# Redesigning a minibinder for an SH3b domain-containing protein

The target is an SH3b domain-containing protein from Rhodobacterales.

Target sequence: MGSWGGNVRSGPSTDYPIIGSLKNGDPVVLLRKKKPANDGFNWFKIVYGNGQVGYQWGGILCGFNNKVNGTYGLCENDNRSTPRNYKCSDLTRFRSKEAEQKTKVTFFVGQTDNSFRIYWLDYNGNKKSYKKLSSGMSWTAETYRSHPWAIYRVSANGSETCHSIVKGKRKSSQWLLR

Starting binder: MTPAEKALEVAKGLEPGYKVEIDEDKDDGILDVYVELNGQEQMKEIEKSEATLEELKKLAKDSAELLKIIEKH

Backbone model:
């Protein structure tokens, strides 16, 4: 599941104190659906961050693979959330260029049987492997604005296919892999 | 107009408290439109060829409406 950010509360309504905050694109694990609010969404008990537990309103939660009843819907159907990735058909035009502006890119892997290998595309357009991520793992790359990263899906037999390409943005960005 | 000038003009269409930034990727011909309220942020991308000031204002207004919903919950 993904979150559009906002408050994390100690209980399943706006009457409960705020105990944390999430950023747009942050992943969560749903533990428990609570009673519906008047607005047609449920509140959910969630795991977030480094195993913290709290509650978020379902109207700011979205499914990576499937719509979960009581949430907004699928994350991919909402152009109000994360930056678009680039298509693998464009892979050969991407390479890093000299840049001064540092940024961070965080990769989250949803629930999947696939693994993902994260490559930096260097100044010559060559792939350099930095991390392999499995279901539920995350990693933050310290990089530069406009530096391209290629994400490859690793299937159970070990074959790799290009999944997507992302670039460092002026501000820290988060990418969900599934 | 520069991205900074566009951001100022777009911000005029929003209620007080919103901050707008626009970042151009000249290599790919896209604009990233950031809207922030109280430490929460939404970002949307648009092709520069489609990025009239009117379209930028629409994107920012949609982001601002979502940020209000997020803030309330």
């Amino acid at each position: 599941m993904g979150s559009w950010g906002g408050n994390v509360r100690s209980g399943p309504s706006t009457d409960y104190p705020i105990i944390g905050s999430l950023k747009n694109g942050d992943p969560v694990v749903l533990l428990r659906k609570k009673k519906p609010a008047n607005d047609g969404f449920n509140w959910f008990k969630i795991v977030y961050g480094n195993g913290q537990v709290g509650y978020q309103w379902g109207g700011i939660l979205c499914g990576f693979n499937n719509k979960v009843n009581g949430t907004y819907g699928l994350c991919e159907n909402d152009n109000r959330s994360t930056p678009r990735n680039y298509k693998c058909s464009d892979l050969t035009r991407f390479r890093s260029k000299e840049a001064e502006q540092k940024t961070k890119v965080t990769f989250f892997v949803g629930q999947t049987d696939n693994s993902f290998r994260i490559y930096w595309l260097d100044y010559n357009g060559n792939k350099k492997s930095y991390k392999k991520l499995s279901s539920g793992m995350s990693w933050t790359a310290e990089t530069y604005r406009s530096h391209p990263w290629a994400i490859y899906r690793v299937s159970a037999n070990g074959s790799e296919t290009c999944h997507s390409i992302v670039k460092g943005k002026r501000k820290s960005s988060q990418w969900l892999l599934r | 107009m520069t991205p900074a000038e566009k951001a100022l003009e777009v911000a005029k269409g929003l209620e007080p408290g919103y901050k707008v930034e626009i970042d151009e990727d000249k290599d790919d011909g896209i604009l990233d439109v950031y809207v922030e309220l109280n430490g929460q942020e939404q970002m949307k991308e648009i092709e520069k060829s489609e990025a009239t000031l009117e379209e930028l204002k629409k994107l920012a207004k949609d982001s601002a409406e979502l940020l209000k919903i997020i803030e309330k919950h």

All the structures and binding effects described here are computed, and none has been measured.

## D28F/H73Y

Claim: D28F/H73Y binds better than the starting design. Agree or disagree?

Result: Agree, it is predicted to bind better. In a binder loop, Asp28 forms salt bridges with target Arg93 and Lys167. Phe28 trades them for packing against Tyr86, Phe94, Ile165, Val166 and Lys167, a patch that plausibly suits an aromatic ring. At the binder's C-terminus, Tyr73 keeps histidine's contacts with target Arg9 and Trp57. This variant becomes the parent sequence, the best design so far and the base for further mutations.

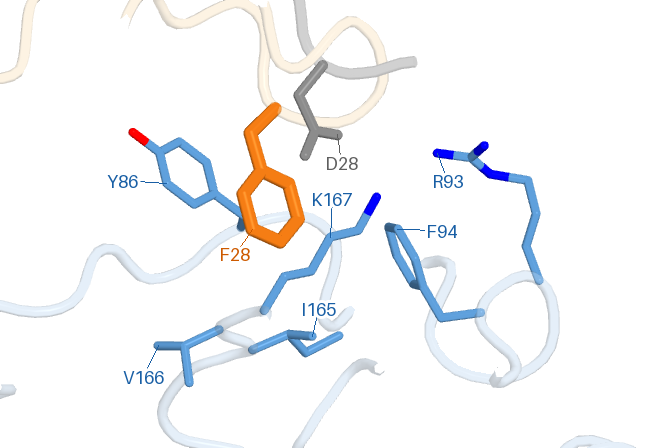
D28F near target Tyr86, Phe94 and Lys167, with the old side chain gray, the new one orange and target residues blue. Here and below, any dashes link polar atoms that lie close in one sampled model; a bond that most other predictions lack is treated as absent in the text.

## D62S/L66K

How does predicted affinity change with D62S/L66K?

Result: It rises. Both positions lie in the binder's second helix, where neither Asp62 nor Ser62 steadily touches the target. Lys66 packs on target Trp4 as leucine did, and its charged tip adds a salt bridge to Asp78, a possible source of the gain. Both mutations carry forward.

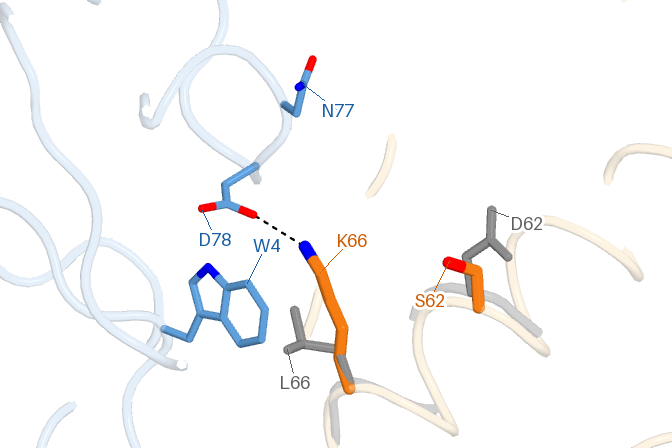
L66K and D62S, shown with target Trp4, Asn77 and Asp78.

## D27E/Y34R/K72H/Y73I

What's the binding verdict on D27E/Y34R/K72H/Y73I?

Result: Unfavorable, with weaker predicted binding. The binder's loop residue 27 loses its salt bridges to target Arg93 and Lys167. In the second strand, Tyr34 packs on target Arg170 and Lys171, whereas Arg34, sharing their charge, makes no lasting contact. Binder Ile73 packs on target Trp43, Trp57 and Ile60, and position 72 stays peripheral. The blame could be shared.

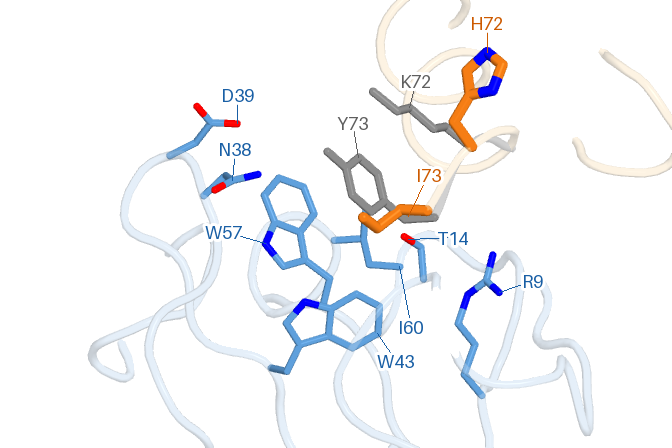
Y73I and K72H near target Arg9, Thr14, Trp43, Trp57 and Ile60.

## F28D/Y73N

Could F28D/Y73N give the binder a tighter hold?

Result: No, the predicted hold is looser. Binder Asp28 recovers its salt bridges to target Arg93 and Lys167 but leaves Ile165 and Val166. Binder Asn73 still meets target Arg9 and Trp57 while losing Thr14. Charge pairing apparently does not make up for removing both rings.

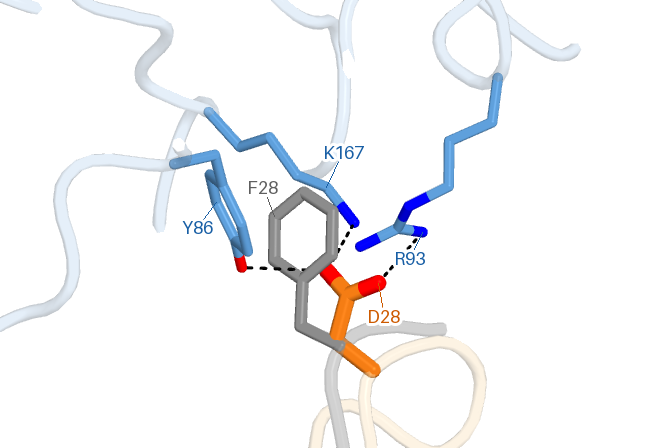
F28D near target Tyr86, Arg93 and Lys167, with the old binder laid onto the new pose.

## F28L/Q40H

Claim: F28L/Q40H binds better than the parent sequence. Agree or disagree?

Result: Disagree; it is predicted to bind worse. In the binder's third strand, Gln40 hydrogen-bonds to target Ser21 and the backbones of Gly6 and Leu22. His40 retains only the packing on Gly6, perhaps because its ring cannot match the amide's geometry. Binder Leu28 also shifts from target Lys87, Ile165 and Val166 to Tyr86 and Phe94.

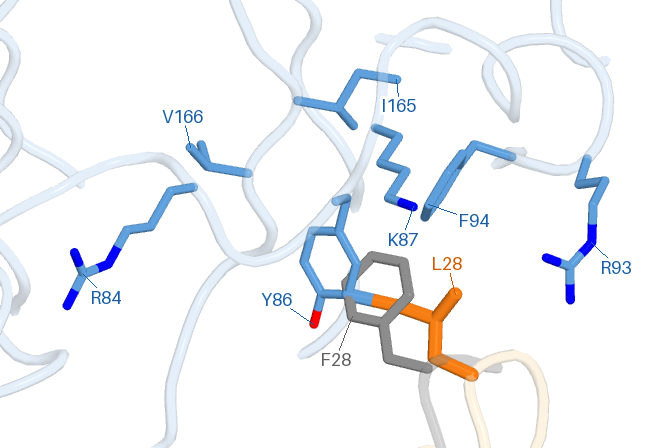
F28L among target Tyr86, Lys87, Phe94, Ile165 and Val166.

## D23N/F28I/E45W/I70M

What happens to predicted affinity with D23N/F28I/E45W/I70M?

Result: It falls. Neutralizing Asp23 in the binder's first strand and Glu45 in its third removes salt bridges to target Arg145 and Lys169, respectively. Binder Trp45 instead packs on target Arg80 and Arg84, Ile28 moves to Arg84 and Tyr86, and Met70 touches Gly5 as well as Trp4. The new packing may not repay the lost charge pairs.

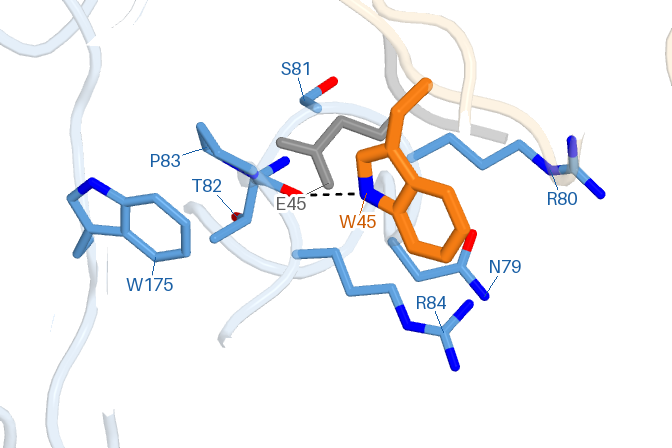
E45W beside target Arg80, Thr82 and Arg84.

## I30F/K66E

What's the verdict on I30F/K66E?

Result: Unfavorable, as modelled binding weakens. In the binder's second strand, Ile30 only grazes target Lys169, while Phe30 packs on Arg84 and Tyr86. Binder Glu66 stays on target Trp4 but pairs with Arg80 in place of Asp78. These reasonable-looking contacts do not clearly explain the decline.

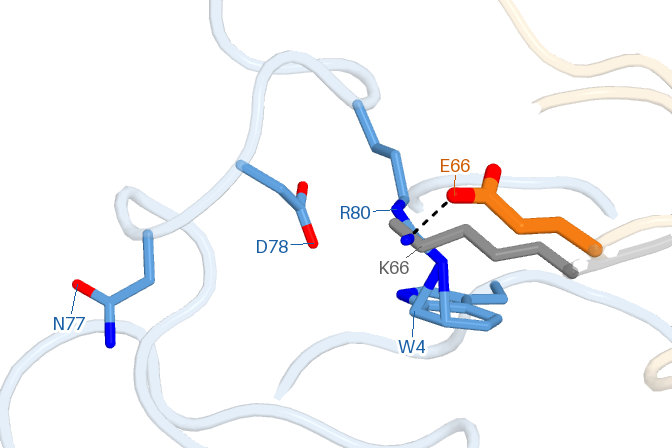
K66E near target Trp4, Asp78 and Arg80.

## M43Y/E71H

Could M43Y/E71H tighten the binder's hold?

Result: No, the predicted hold stays similar. Binder Met43, in the third strand, and Glu71, in the second helix, make backbone hydrogen bonds to target Asn79 and Asn7, respectively. Their replacements only brush the target, so those bonds may matter little here. The parent sequence stays.

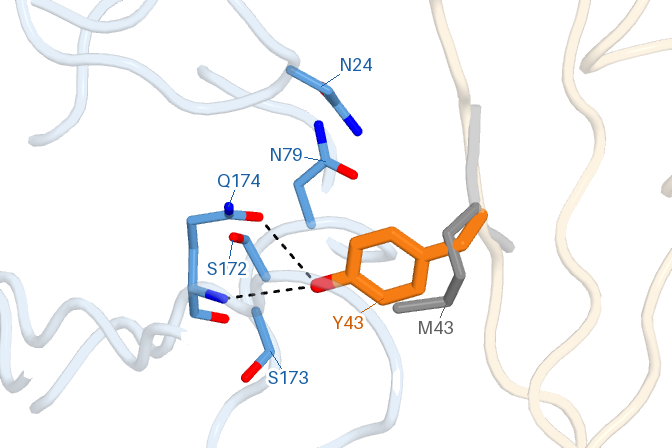
M43Y near target Asn24, Asn79 and Ser173.

## Q42D/K44R

Claim: Q42D/K44R outbinds the parent sequence. Agree or disagree?

Result: Disagree; predicted binding is worse. In the binder's third strand, Gln42 hydrogen-bonds to target Asn24, which the shorter Asp42 hardly reaches. Binder Arg44 loses lysine's already faint contact with target Asn79. Lost reach at position 42 is a plausible cause.

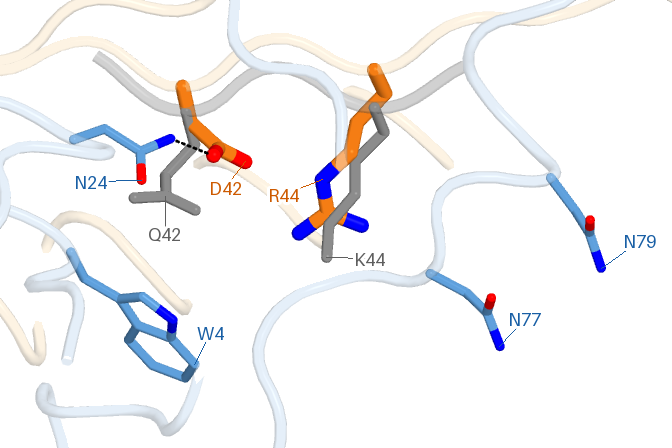
Q42D and K44R, shown with target Asn24 and Asn79.

## E21R/E41I

How does predicted affinity respond to E21R/E41I?

Result: It falls sharply. Binder Glu21 and Glu41, in the first and third strands, both form salt bridges with target Arg170, and Glu41 also packs on Lys171. The variant cannot be placed reliably, so its contacts are unknown. Removing both acids and adding a positive charge beside this basic loop probably disrupts the fit.

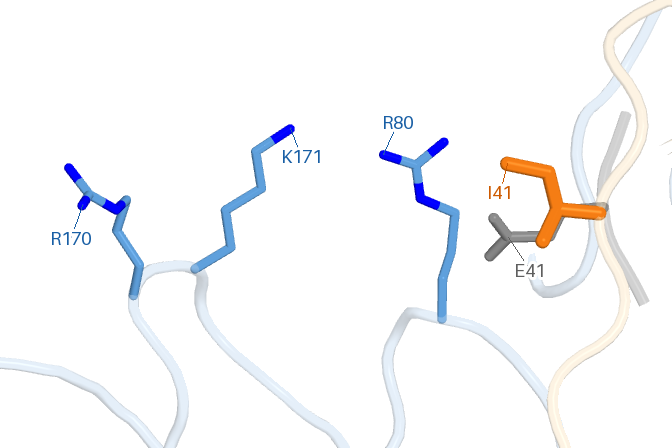
E41I, shown with target Arg80, Arg170 and Lys171.

## D27E/Q42M

What's the binding verdict on D27E/Q42M?

Result: Favorable, with stronger predicted binding. Binder Glu27 exchanges aspartate's salt bridges to target Arg93 and Lys167 for a backbone hydrogen bond to Arg93. Binder Met42 packs on target Asn24, where glutamine made a hydrogen bond. Meanwhile, binder Asp25 and Phe28 settle against target Tyr86, which may help. D27E also appeared in a weaker variant, so it is no guarantee alone. Both mutations join the parent sequence.

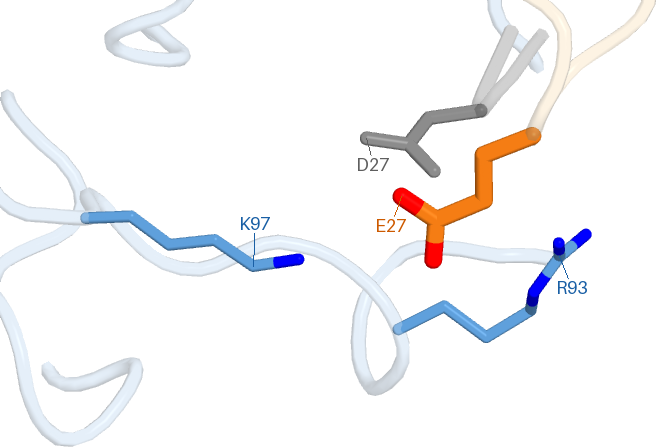
D27E near target Arg93 and Lys97, with the old binder laid onto the new pose.

## E41R/I70V

Could E41R/I70V strengthen the binder's grip?

Result: No, the predicted grip is far looser. Binder Glu41 forms a salt bridge with target Lys171, whereas Arg41 puts a positive charge against it, likely causing repulsion. In the binder's second helix, the smaller Val70 keeps target Trp4 but loses Gly5 and Gly6.

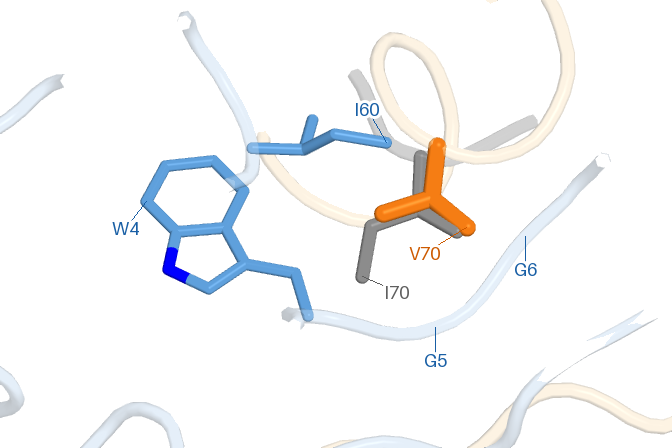
I70V beside target Trp4, Gly5 and Gly6.

## E41V/E47P/I70V/K72A

Claim: E41V/E47P/I70V/K72A binds better than the parent sequence. Agree or disagree?

Result: Agree, it is predicted to bind better. Binder Val41 packs on target Lys171 without a salt bridge. Further along that strand, Pro47 keeps glutamate's packing on target Asn85 but gives up its pairing with Lys87. Binder Val70 again touches only target Trp4, and Ala72 remains peripheral.

These contacts do not explain the gain. Valine at 70 is evidently tolerated, however, which points to Arg41 as the previous variant's problem. All four mutations carry forward.

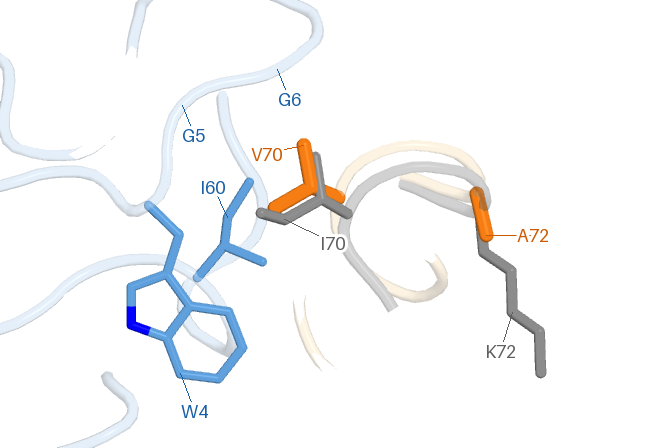
I70V and K72A, shown with target Trp4, Gly5, Gly6 and Ile60.

## F28D/Y73N on the updated parent sequence

How does predicted affinity change with F28D/Y73N in this background?

Result: It falls again. Binder Asp28 forms salt bridges with target Arg93 and Lys167, residues that Phe28 packs against. Binder Tyr73 now hydrogen-bonds to and packs on target Asp39, and the shorter Asn73 loses both interactions. At least one of the two rings seems valuable.

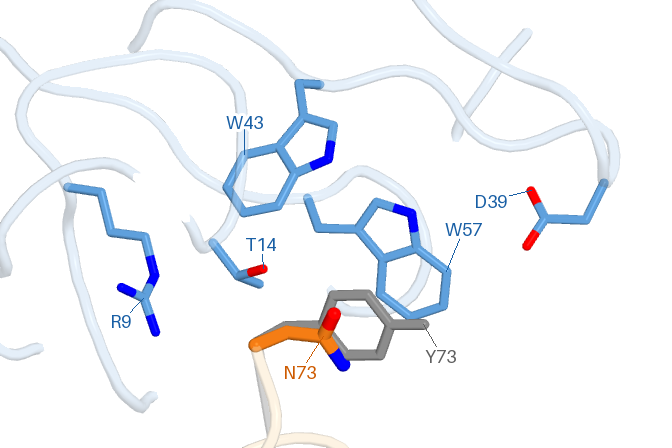
Y73N near target Arg9, Asp39 and Trp57.

## M43K/E45R

What's the verdict on M43K/E45R?

Result: Very unfavorable, with much weaker predicted binding. Binder Met43 and Glu45 both pack on target Lys169 and Trp175, and Glu45 adds a salt bridge to Lys169 and a hydrogen bond to Asn85. Lys43 moves away to target Asn79, while Arg45 sets a like charge beside Lys169. Repulsion and lost packing probably combine.

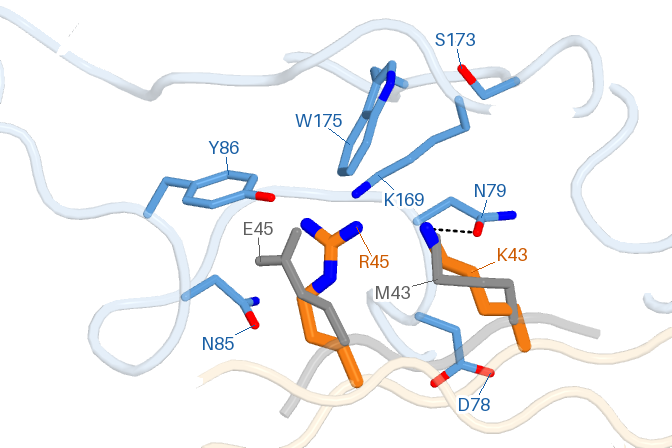
E45R and M43K near target Asn79, Asn85, Lys169 and Trp175.

## F28D/P47E/K66L/Y73F

Could F28D/P47E/K66L/Y73F give a tighter hold?

Result: No, the modelled hold is far looser. Binder Asp28 regains its salt bridges but leaves target Phe94, Glu47 trades Asn85 for a salt bridge with Arg84, and Leu66 packs on Trp4 as lysine does. Binder Phe73 lacks tyrosine's hydroxyl and loses target Asp39. That may contribute, though no single mutation can be blamed.

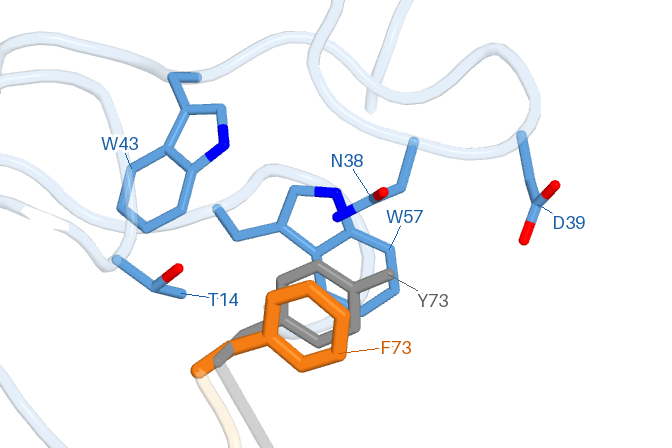
Y73F near target Asp39, Trp43 and Trp57.

## E36R/E45R/V70I/A72G

Claim: E36R/E45R/V70I/A72G improves on the parent sequence. Agree or disagree?

Result: Disagree; it is predicted to bind far worse. In the binder's second strand, Arg36 replaces a marginal glutamate and brings positive charge near target Lys171. Binder Arg45 again faces target Lys169, losing glutamate's salt bridge. Binder Ile70 adds packing on target Gly6 and Ile60, and Gly72 stays at the edge. Repulsion likely outweighs the extra packing.

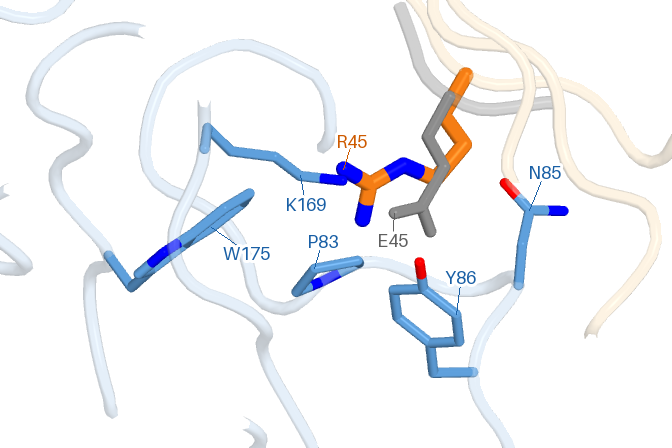
E45R near target Asn85, Tyr86, Lys169 and Trp175.

## The final design

The best design comes from the E41V/E47P/I70V/K72A variant and differs from the start by D27E/D28F/E41V/Q42M/E47P/D62S/L66K/I70V/K72A/H73Y. It is predicted to bind far better than the starting binder, with a confidently modelled interface.

Final binder: MTPAEKALEVAKGLEPGYKVEIDEDKEFGILDVYVELNGQVMMKEIPKSEATLEELKKLAKSSAEKLKIVEAY

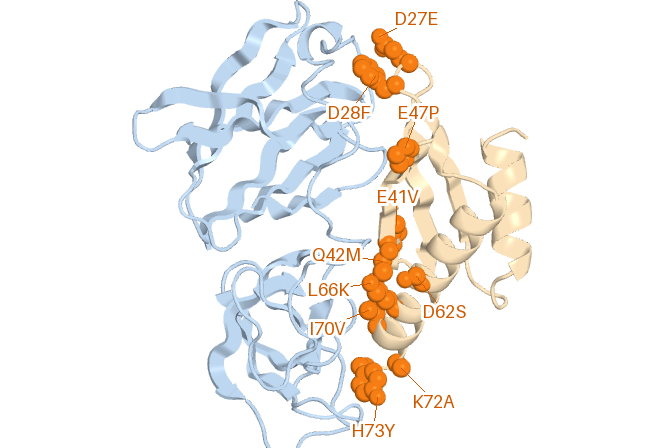
The final complex, with the target pale blue, the binder pale orange and side chains that differ from the start as orange spheres.

## What this target wants from a binder

The predictions favor an acidic face against the target's basic residues. Binder Glu21 and Asp23 pair with target Arg170, Asp23 also with Arg145, Asp25 with Lys167, and Asp32 and Glu45 with Lys169. Position 41 accepts an acid or a small hydrophobe such as valine against target Lys171.

They also favor aromatic rings: binder Phe28 against target Tyr86 and Phe94, Tyr34 along Arg170 and Lys171, and Tyr73 on Trp57 with a hydrogen bond to Asp39. Binder Gln40 supplies an amide for target Gly6, Ser21 and Leu22, while Met42 reaches Asn24 and Met43 packs on Lys169 and Trp175. From the second helix, Lys66, Ile69 and Val70 cover target Trp4. Because mutations were tested in groups, each individual preference is an inference.

Above all, the predictions argue against positive charge facing target Lys169, Arg170 and Lys171. Every variant with arginine at binder position 21, 34, 36, 41 or 45 is predicted to bind worse, most of them far worse.